The target is a lipoyl-binding domain-containing protein from Pseudomonadota.

Target sequence: MATEIIIPSDLWEGDEESVITAWLADDGAQVKEGALIAEIMTAKVQHEISAPASGTLSIAKEQDAIVAKGYVIGTIE

Starting antibody Fv, with VH and VL each numbered sequentially: VH: QVQLVQSGAEVKKPGASVKVSCKAFGYTFTEYFMHWVRQAPGQGLEWVGWIMPSVGRTNYAQKFQGRVTMTRDTSISTAYMELSRLRSDDTAVYYCARKAGPGVALGIWGQGTMVTVSS VL: DIQMTQSPSSVSASVGDRVTIACRASESVLLDLNWYQQRPGKAPQLLIYAADNLHSGVPSRFSGSGSGTDFTLTINSLQPEDFATYYCQQIWSLPWTFGGGTKLEIK

Co-folded model of the target and the binder:
């Protein structure tokens, strides 16, 4: 069962978009719960996204994708 | 009131360049991405790319890569899109647009700038 | 690139009717699907984001549904001002792509 990687709804105030600036693990890599796997950036602040589970990372939203709070950016299976 | 106001219509010959401006009102210009979308006469919508005004980072749809340049002047809250080596199939209305609401969705649009490319 | 296919390309309906417009993605976009209304000579206006959420100020007669590859926009109790062209848009992957549009004509 795949676990969705969701941008936390409380990660920043307001309704700004953000952009994925980097993936810190490769598509298909084994990741551990809590490991930093992506960096995203609003106009004001860079944020880090941690793996919500251990398993195989599947990247859905590539670098430079526009995202917002609550959106799925990948899965871990 | 949040508003995007674009420069006026342009008529160009093939091979020329055009630069469209989009001035933002009623919000902090550097807090939101600016997107550009075009629409050929009688046709649908086509995304061109985005610019992040705070730092000038950009991303362009592959078909425009090498011909489009997006810039901004934060001192006058204005975004620009320049398209070079114009062809007749670049004839379109060019819109700037910004996110509105909680989703990744374009809820605020400029009025559009018609660019006509004809020999 | 993800292709978005809308159907029908046009539809005629009467005031008060229910109209349903379909949008199909060439691959799953999960819920990353928006709907826009464009009246003749005007810029598009956002109706629905994330498949089924009404944008602020959009009348409740509009609704969206679907996930993955198949999405619908429904207009309940069609009004004269709903004469327009409707576009779906995926924001799952770059480049963002729009459907070809559905022109709604009021009888």

Every structure and binding change described here is a computational prediction, not an experimental observation.

## Candidate 1

VH V104 in CDR-H3 rests against target I66, V67, A68 and Y71, and VL W92 in CDR-L3 against A60 and K61. Is VH V104Y with VL W92D affinity-enhancing, affinity-reducing or neutral?

Strongly affinity-reducing, by prediction. No reliable bound structure emerges, so contacts cannot show which change is responsible.

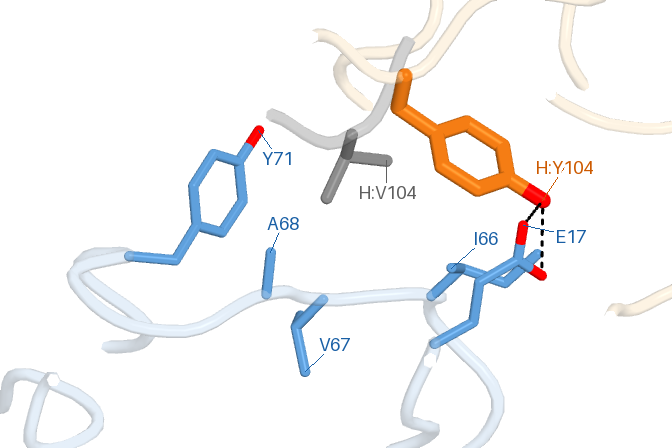
VH V104Y beside target E17, I66, V67, A68 and Y71, with the old side chain gray, the new one orange and target residues blue. Throughout, dashed lines are the polar contacts of just the one model drawn; the description keeps to bonds found in a majority of the models.

## Candidate 2

VH S54 (CDR-H2), VH G101 (CDR-H3) and VL A50 (CDR-L2) only graze target A43, D15 and Y71, respectively. With VH S54Y, VH G101R and VL A50Y, does the antibody bind less or more avidly than the running best?

Much less avidly, the model predicts, and its placement becomes uncertain. These sites may lack room for so much added bulk.

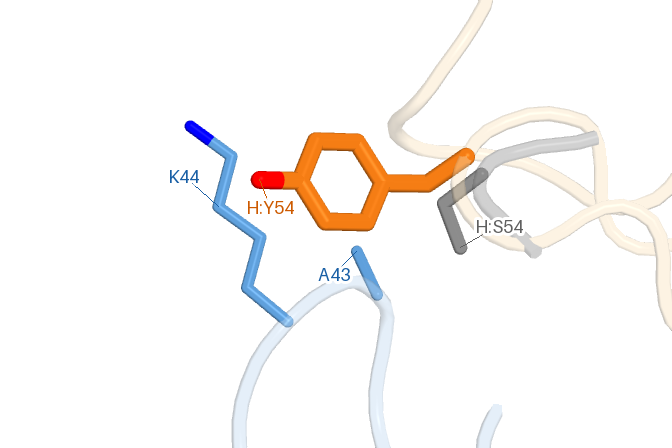
VH S54Y beside target A43 and K44.

## Candidate 3

VL L30 in CDR-L1 touches target V72, and VL W96 in CDR-L3 lies against target I66. Does VL L30W with VL W96F improve binding, or is it a liability?

It is a large predicted liability. Without a dependable model of the complex, the cause stays unclear.

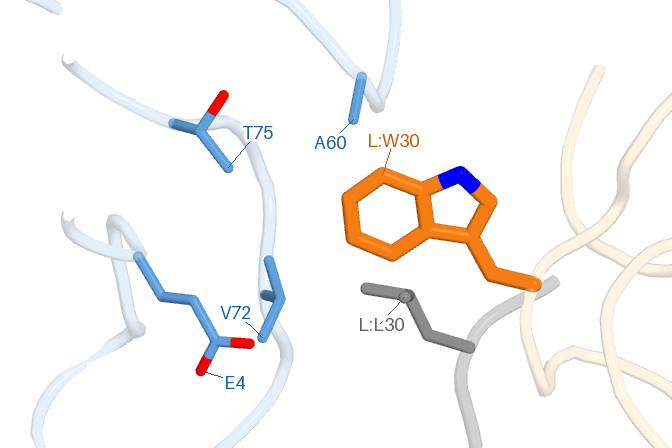
VL L30W with target E4, A60, V72 and T75.

## Candidate 4

VH E31 in CDR-H1 sits near the similarly charged target E16, VH G101 grazes D15, and VL W92 covers A60 and K61. Do VH E31L, VH G101Y and VL W92E make a better or a worse binder?

Neither; predicted binding stays comparable, and the starting design remains the running best. VH L31 leans on target E16 and VL E92 forms a salt bridge with K61, while VH Y101 finds no lasting partner. VH Y32 loses its hold on target D15 and E16, perhaps offsetting the gains.

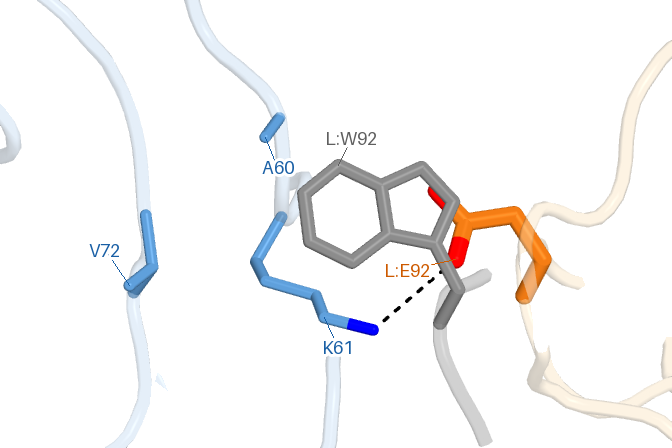
VL W92E with target A60, K61 and V72.

## Candidate 5

VH K99 in CDR-H3 hydrogen-bonds to the backbone of target D15 and lies along E16 and E17, while VH S54 brushes A43. Are VH S54A and K99P likely to strengthen binding?

No, they are predicted to weaken it. VH A54 remains marginal, and VH P99 touches only target E17. Proline has neither a hydrogen-bond donor nor a positive charge to offer this acidic loop, which may explain the loss.

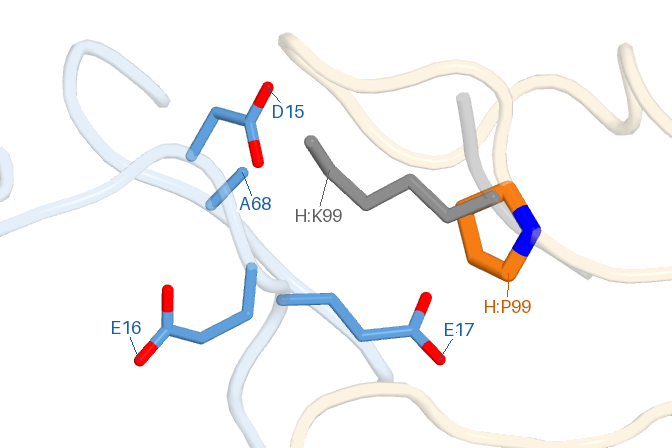
VH K99P with target D15, E16, E17 and A68.

## Candidate 6

VH E31 neighbors target E16, VH V104 meets I66, V67, A68 and Y71, and VL W92 meets A60 and K61. How do VH E31D, VH V104I and VL W92F together affect affinity?

They are predicted to enhance it, and all are carried forward. VH D31 forms a salt bridge with target K44, though still near E16. VH I104 keeps valine's contacts and reaches target E17. VL F92 preserves the packing but loses a backbone hydrogen bond to target K61. The new charge pair and slightly fuller hydrophobic packing plausibly contribute.

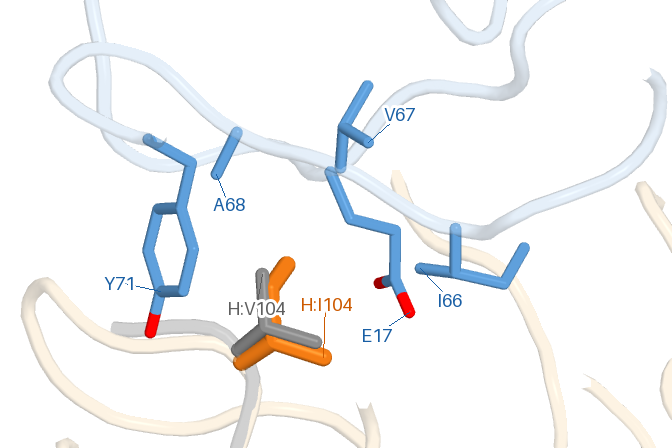
VH V104I with target E17, I66, V67, A68 and Y71.

## Candidate 7

Target K61 has a salt bridge with VL D32 (CDR-L1) and a hydrogen bond to the backbone of VL I91 (CDR-L3). Do VL D32E and I91T make the antibody bind less or more avidly?

More avidly, by prediction, making this the running best. Both bonds persist, VL E32 now lies against target K61 as well as Y71, and the VH G101 backbone bonds to target D15. Glutamate's extra reach may suit the lysine, though neither change is tested alone.

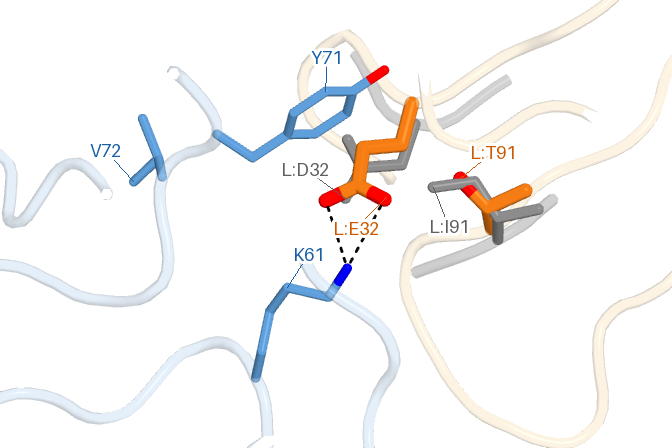
VL D32E and I91T with target K61, Y71 and V72.

## Candidate 8

The VH G101 backbone bonds to target D15, VL E32 pairs with K61, and VL W96 touches I66. Do VH G101N, VL E32W and VL W96M improve binding, or are they a liability?

They are a severe liability in the model, which finds no convincing bound arrangement. Tryptophan cannot replace the salt bridge to target K61, one possible cause.

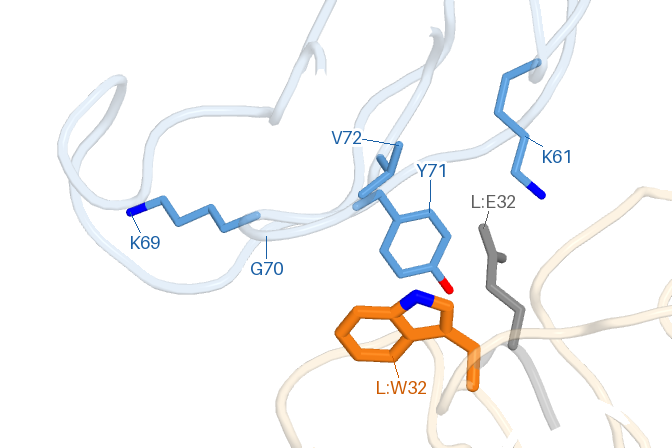
VL E32W with target K61, K69, G70, Y71 and V72.

## Candidate 9

VH S54 now bonds to the target backbone at A43, as VH K99 does at D15, and VL W96 meets I66. Would VH S54N, VH K99R and VL W96F give a better or a worse binder?

A much worse one, as computed. Yet those interactions survive, and VH R99 also bonds to the backbone of target E16. The contacts do not explain this result.

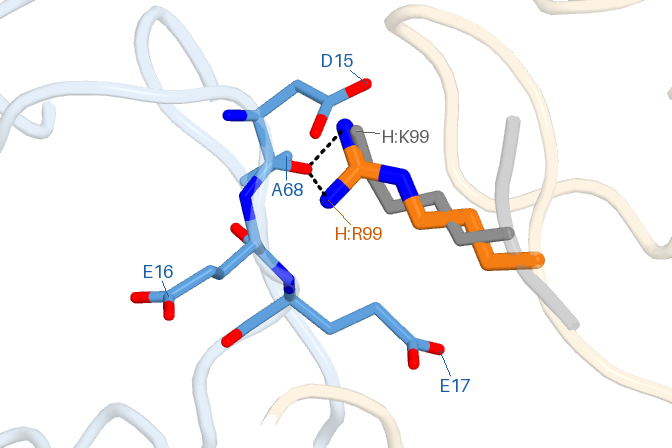
VH K99R with target D15, E16, E17 and A68.

## Candidate 10

In CDR-H3, VH K99 engages target D15 through E17, VH G103 skims Y71, and VH I104 covers I66 through A68 and Y71. Are VH K99P, G103D and I104V likely to strengthen binding?

No, weaker binding is expected. VH D103 gains a hydrogen bond to target Y71, but VH V104 loses the backbone bond to Y71 and contact with A68. VH P99 again gives up target D15 and E16. These losses probably outweigh the gain.

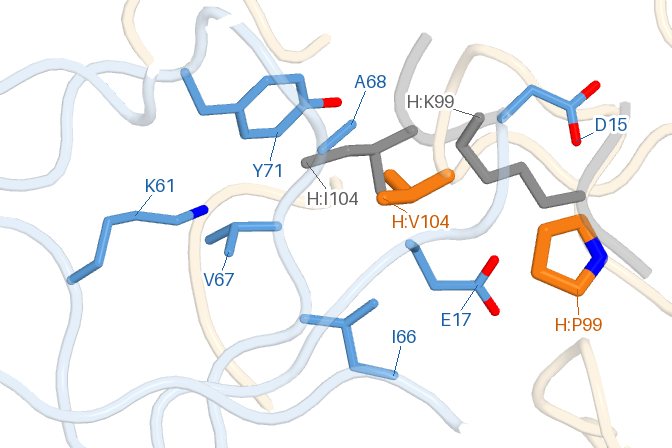
VH I104V and K99P with target D15, E17, I66, A68 and Y71.

## Candidate 11

VH F33 in CDR-H1 nestles against target E17, S18, V19 and I66, while VH K99 holds the D15 backbone. Is VH F33Y with K99H affinity-enhancing, affinity-reducing or neutral?

Sharply affinity-reducing, the model says. VH Y33 bonds to the backbone of target M41 but leaves I66. VH H99 keeps its bond to target D15, whereas VH Y32 loses its own. The added hydroxyl may shift the ring, and mostly uncharged histidine may complement the acidic loop poorly.

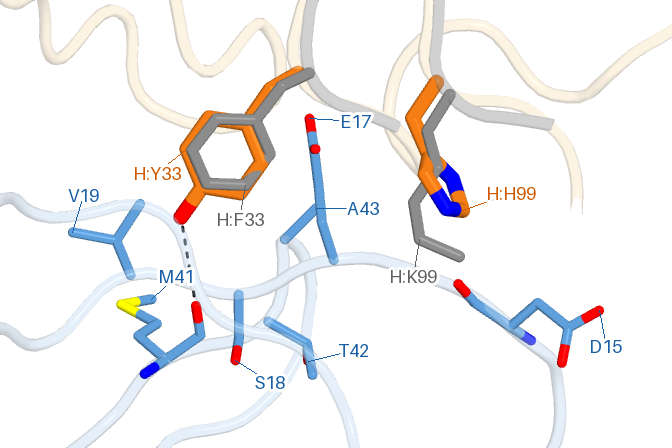
VH F33Y and K99H with target D15, E17, S18, V19 and M41.

## Candidate 12

VH W50 in CDR-H2 covers target V19 and I66, VH S54 contacts A43 and K44, and VH G103 skims Y71. With VH W50L, S54G and G103D, is binding less or more avid?

More avid, by prediction, and these changes join the running best. VH L50 retains target I66, VH G54 bonds backbone to backbone with A43, and VH D103 hydrogen-bonds to Y71, although VH G101 and I104 lose their backbone bonds. Glycine may let CDR-H2 settle closer. VH G103D also appeared in candidate 10, so it does not guarantee a gain.

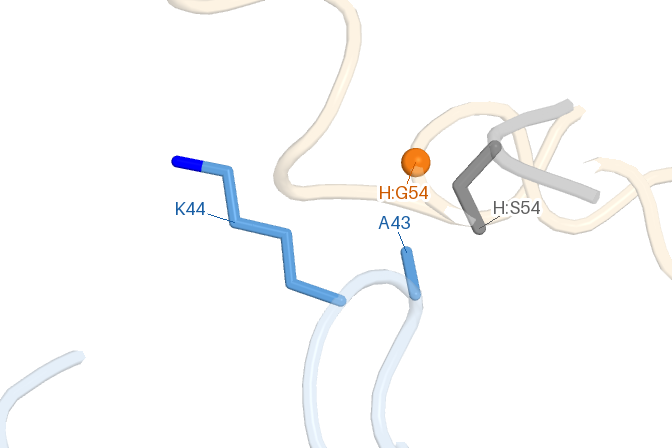
VH S54G beside target A43 and K44.

## Candidate 13

VH F33 now spans target E17 through V19, T42, A43 and I66, VH K99 has a salt bridge with D15, and VH D103 bonds to Y71. Do VH F33R, K99E and D103G help binding or hinder it?

They are predicted to hinder it greatly, leaving no trustworthy complex. Losing the aromatic ring and placing an acid beside the target's acidic loop are plausible reasons.

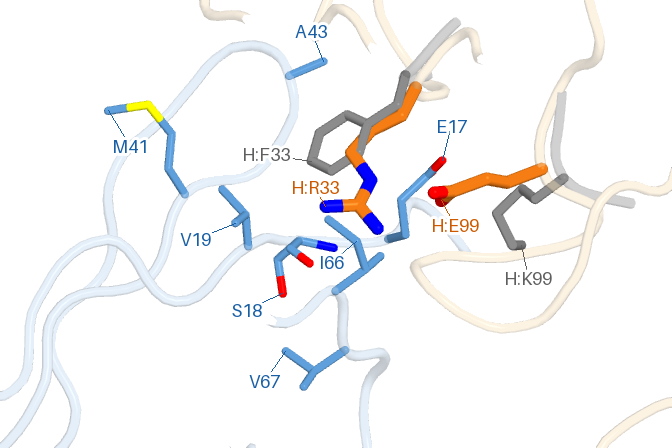
VH F33R and K99E, overlaid on the earlier design's pose, with target E17, S18, V19, M41, A43, I66 and V67.

## Candidate 14

VH T30 in CDR-H1 touches target K44, and VH I104 sits against I66 and Y71. Do VH T30Q and I104K make a better or a worse binder?

A far worse binder, in the model. VH Q30 scarcely reaches target K44. VH K104 keeps the packing and bonds to the backbone of target I66, but brings positive charge near K61. Repulsion and the cost of burying a charge may both hurt.

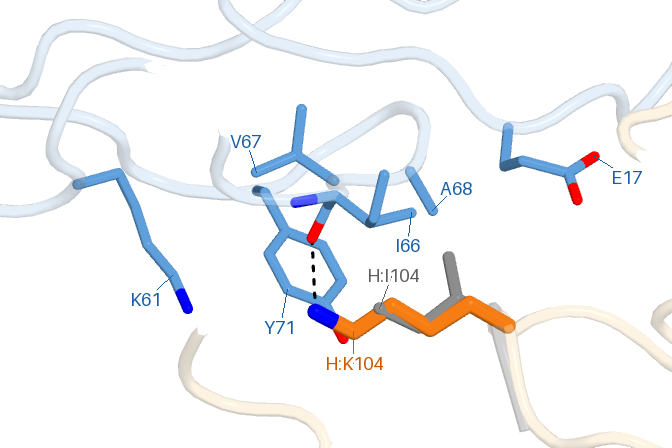
VH I104K with target K61, I66 and Y71.

## Candidate 15

VH D31 pairs with target K44, VH D103 bonds to Y71, and VH I104 meets I66 and Y71. Are VH D31H, D103M and I104M likely to strengthen binding?

No, predicted binding falls steeply. VH M104 spreads further over the target, but VH H31 loses the K44 salt bridge and VH M103 touches Y71 without a hydrogen bond. VH K99 also loses its salt bridge to target D15. Extra packing apparently cannot replace these polar interactions.

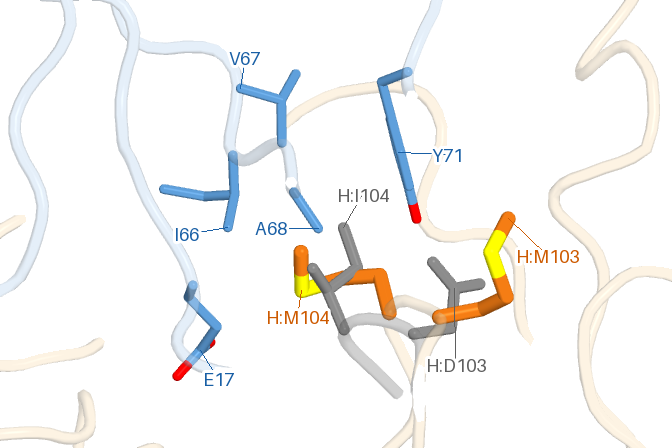
VH I104M and D103M with target E17, I66, V67, A68 and Y71.

## Candidate 16

VH Y32 in CDR-H1 hydrogen-bonds to target D15 and leans on D15 and E16, while VH D103 bonds to Y71. Does VH Y32E with D103E enhance affinity, reduce it or leave it unchanged?

It greatly reduces computed affinity. VH E32 lands near target E17, probably repelling it. VH E103 has no stable contact, suggesting that side-chain length matters there.

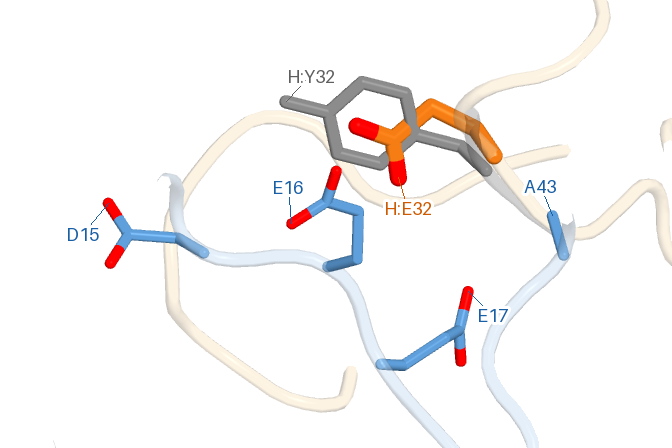
VH Y32E with target D15, E16, E17 and A43.

## Candidate 17

VL E32 pairs with target K61, and VL L94 in CDR-L3 rests on D64 and I66. With VL E32L and L94N, does the antibody bind less or more avidly than the running best?

Less avidly, by prediction. VL L32 touches target Y71 but cannot form the salt bridge, and both VL N94 and VH F33 lose target I66. Lost charge pairing and lost hydrophobic cover could each contribute.

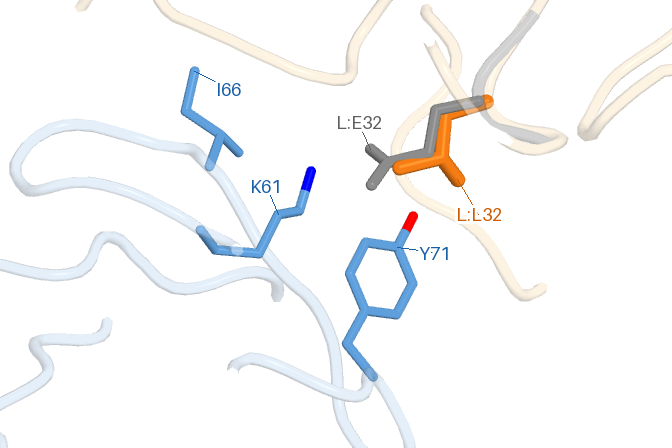
VL E32L with target K61, I66 and Y71.

## Which design comes out best?

Candidate 12 does, with far better predicted binding than the start and a confidently modelled interface. It carries VH E31D, W50L, S54G, G103D and V104I, plus VL D32E, I91T and W92F.

Final sequence: VH: QVQLVQSGAEVKKPGASVKVSCKAFGYTFTDYFMHWVRQAPGQGLEWVGLIMPGVGRTNYAQKFQGRVTMTRDTSISTAYMELSRLRSDDTAVYYCARKAGPDIALGIWGQGTMVTVSS VL: DIQMTQSPSSVSASVGDRVTIACRASESVLLELNWYQQRPGKAPQLLIYAADNLHSGVPSRFSGSGSGTDFTLTINSLQPEDFATYYCQQTFSLPWTFGGGTKLEIK

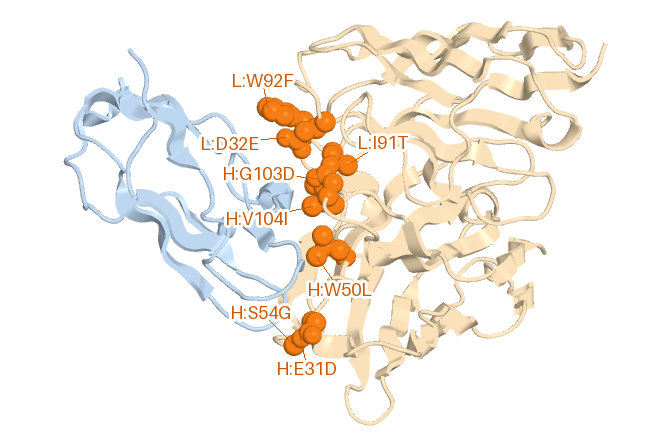
The final complex, with the target pale blue, the binder pale orange and side chains that differ from the start as orange spheres.

## What does this target want from a binder?

The predictions favor hydrophobic cover for target I66, supplied by aromatic VH F33 and VL W96 and aliphatic VH L50, VH I104 and VL L94. Around this, they favor complementary charges: VH D31 for target K44, VL E32 for K61, VH K99 for D15 and VH R57 for D64. Hydrogen bonds complete the fit, from VH Y32 to target D15, VH D103 to Y71, and the backbone of small VH G54 to A43.

Because changes always come in groups, individual preferences remain inferences. Still, the predictions argue against replacing VH K99, VH F33 or VL W96, putting acids at VH 32 or 99, removing the acid at VL 32, or placing a charged or much larger side chain at VH 104.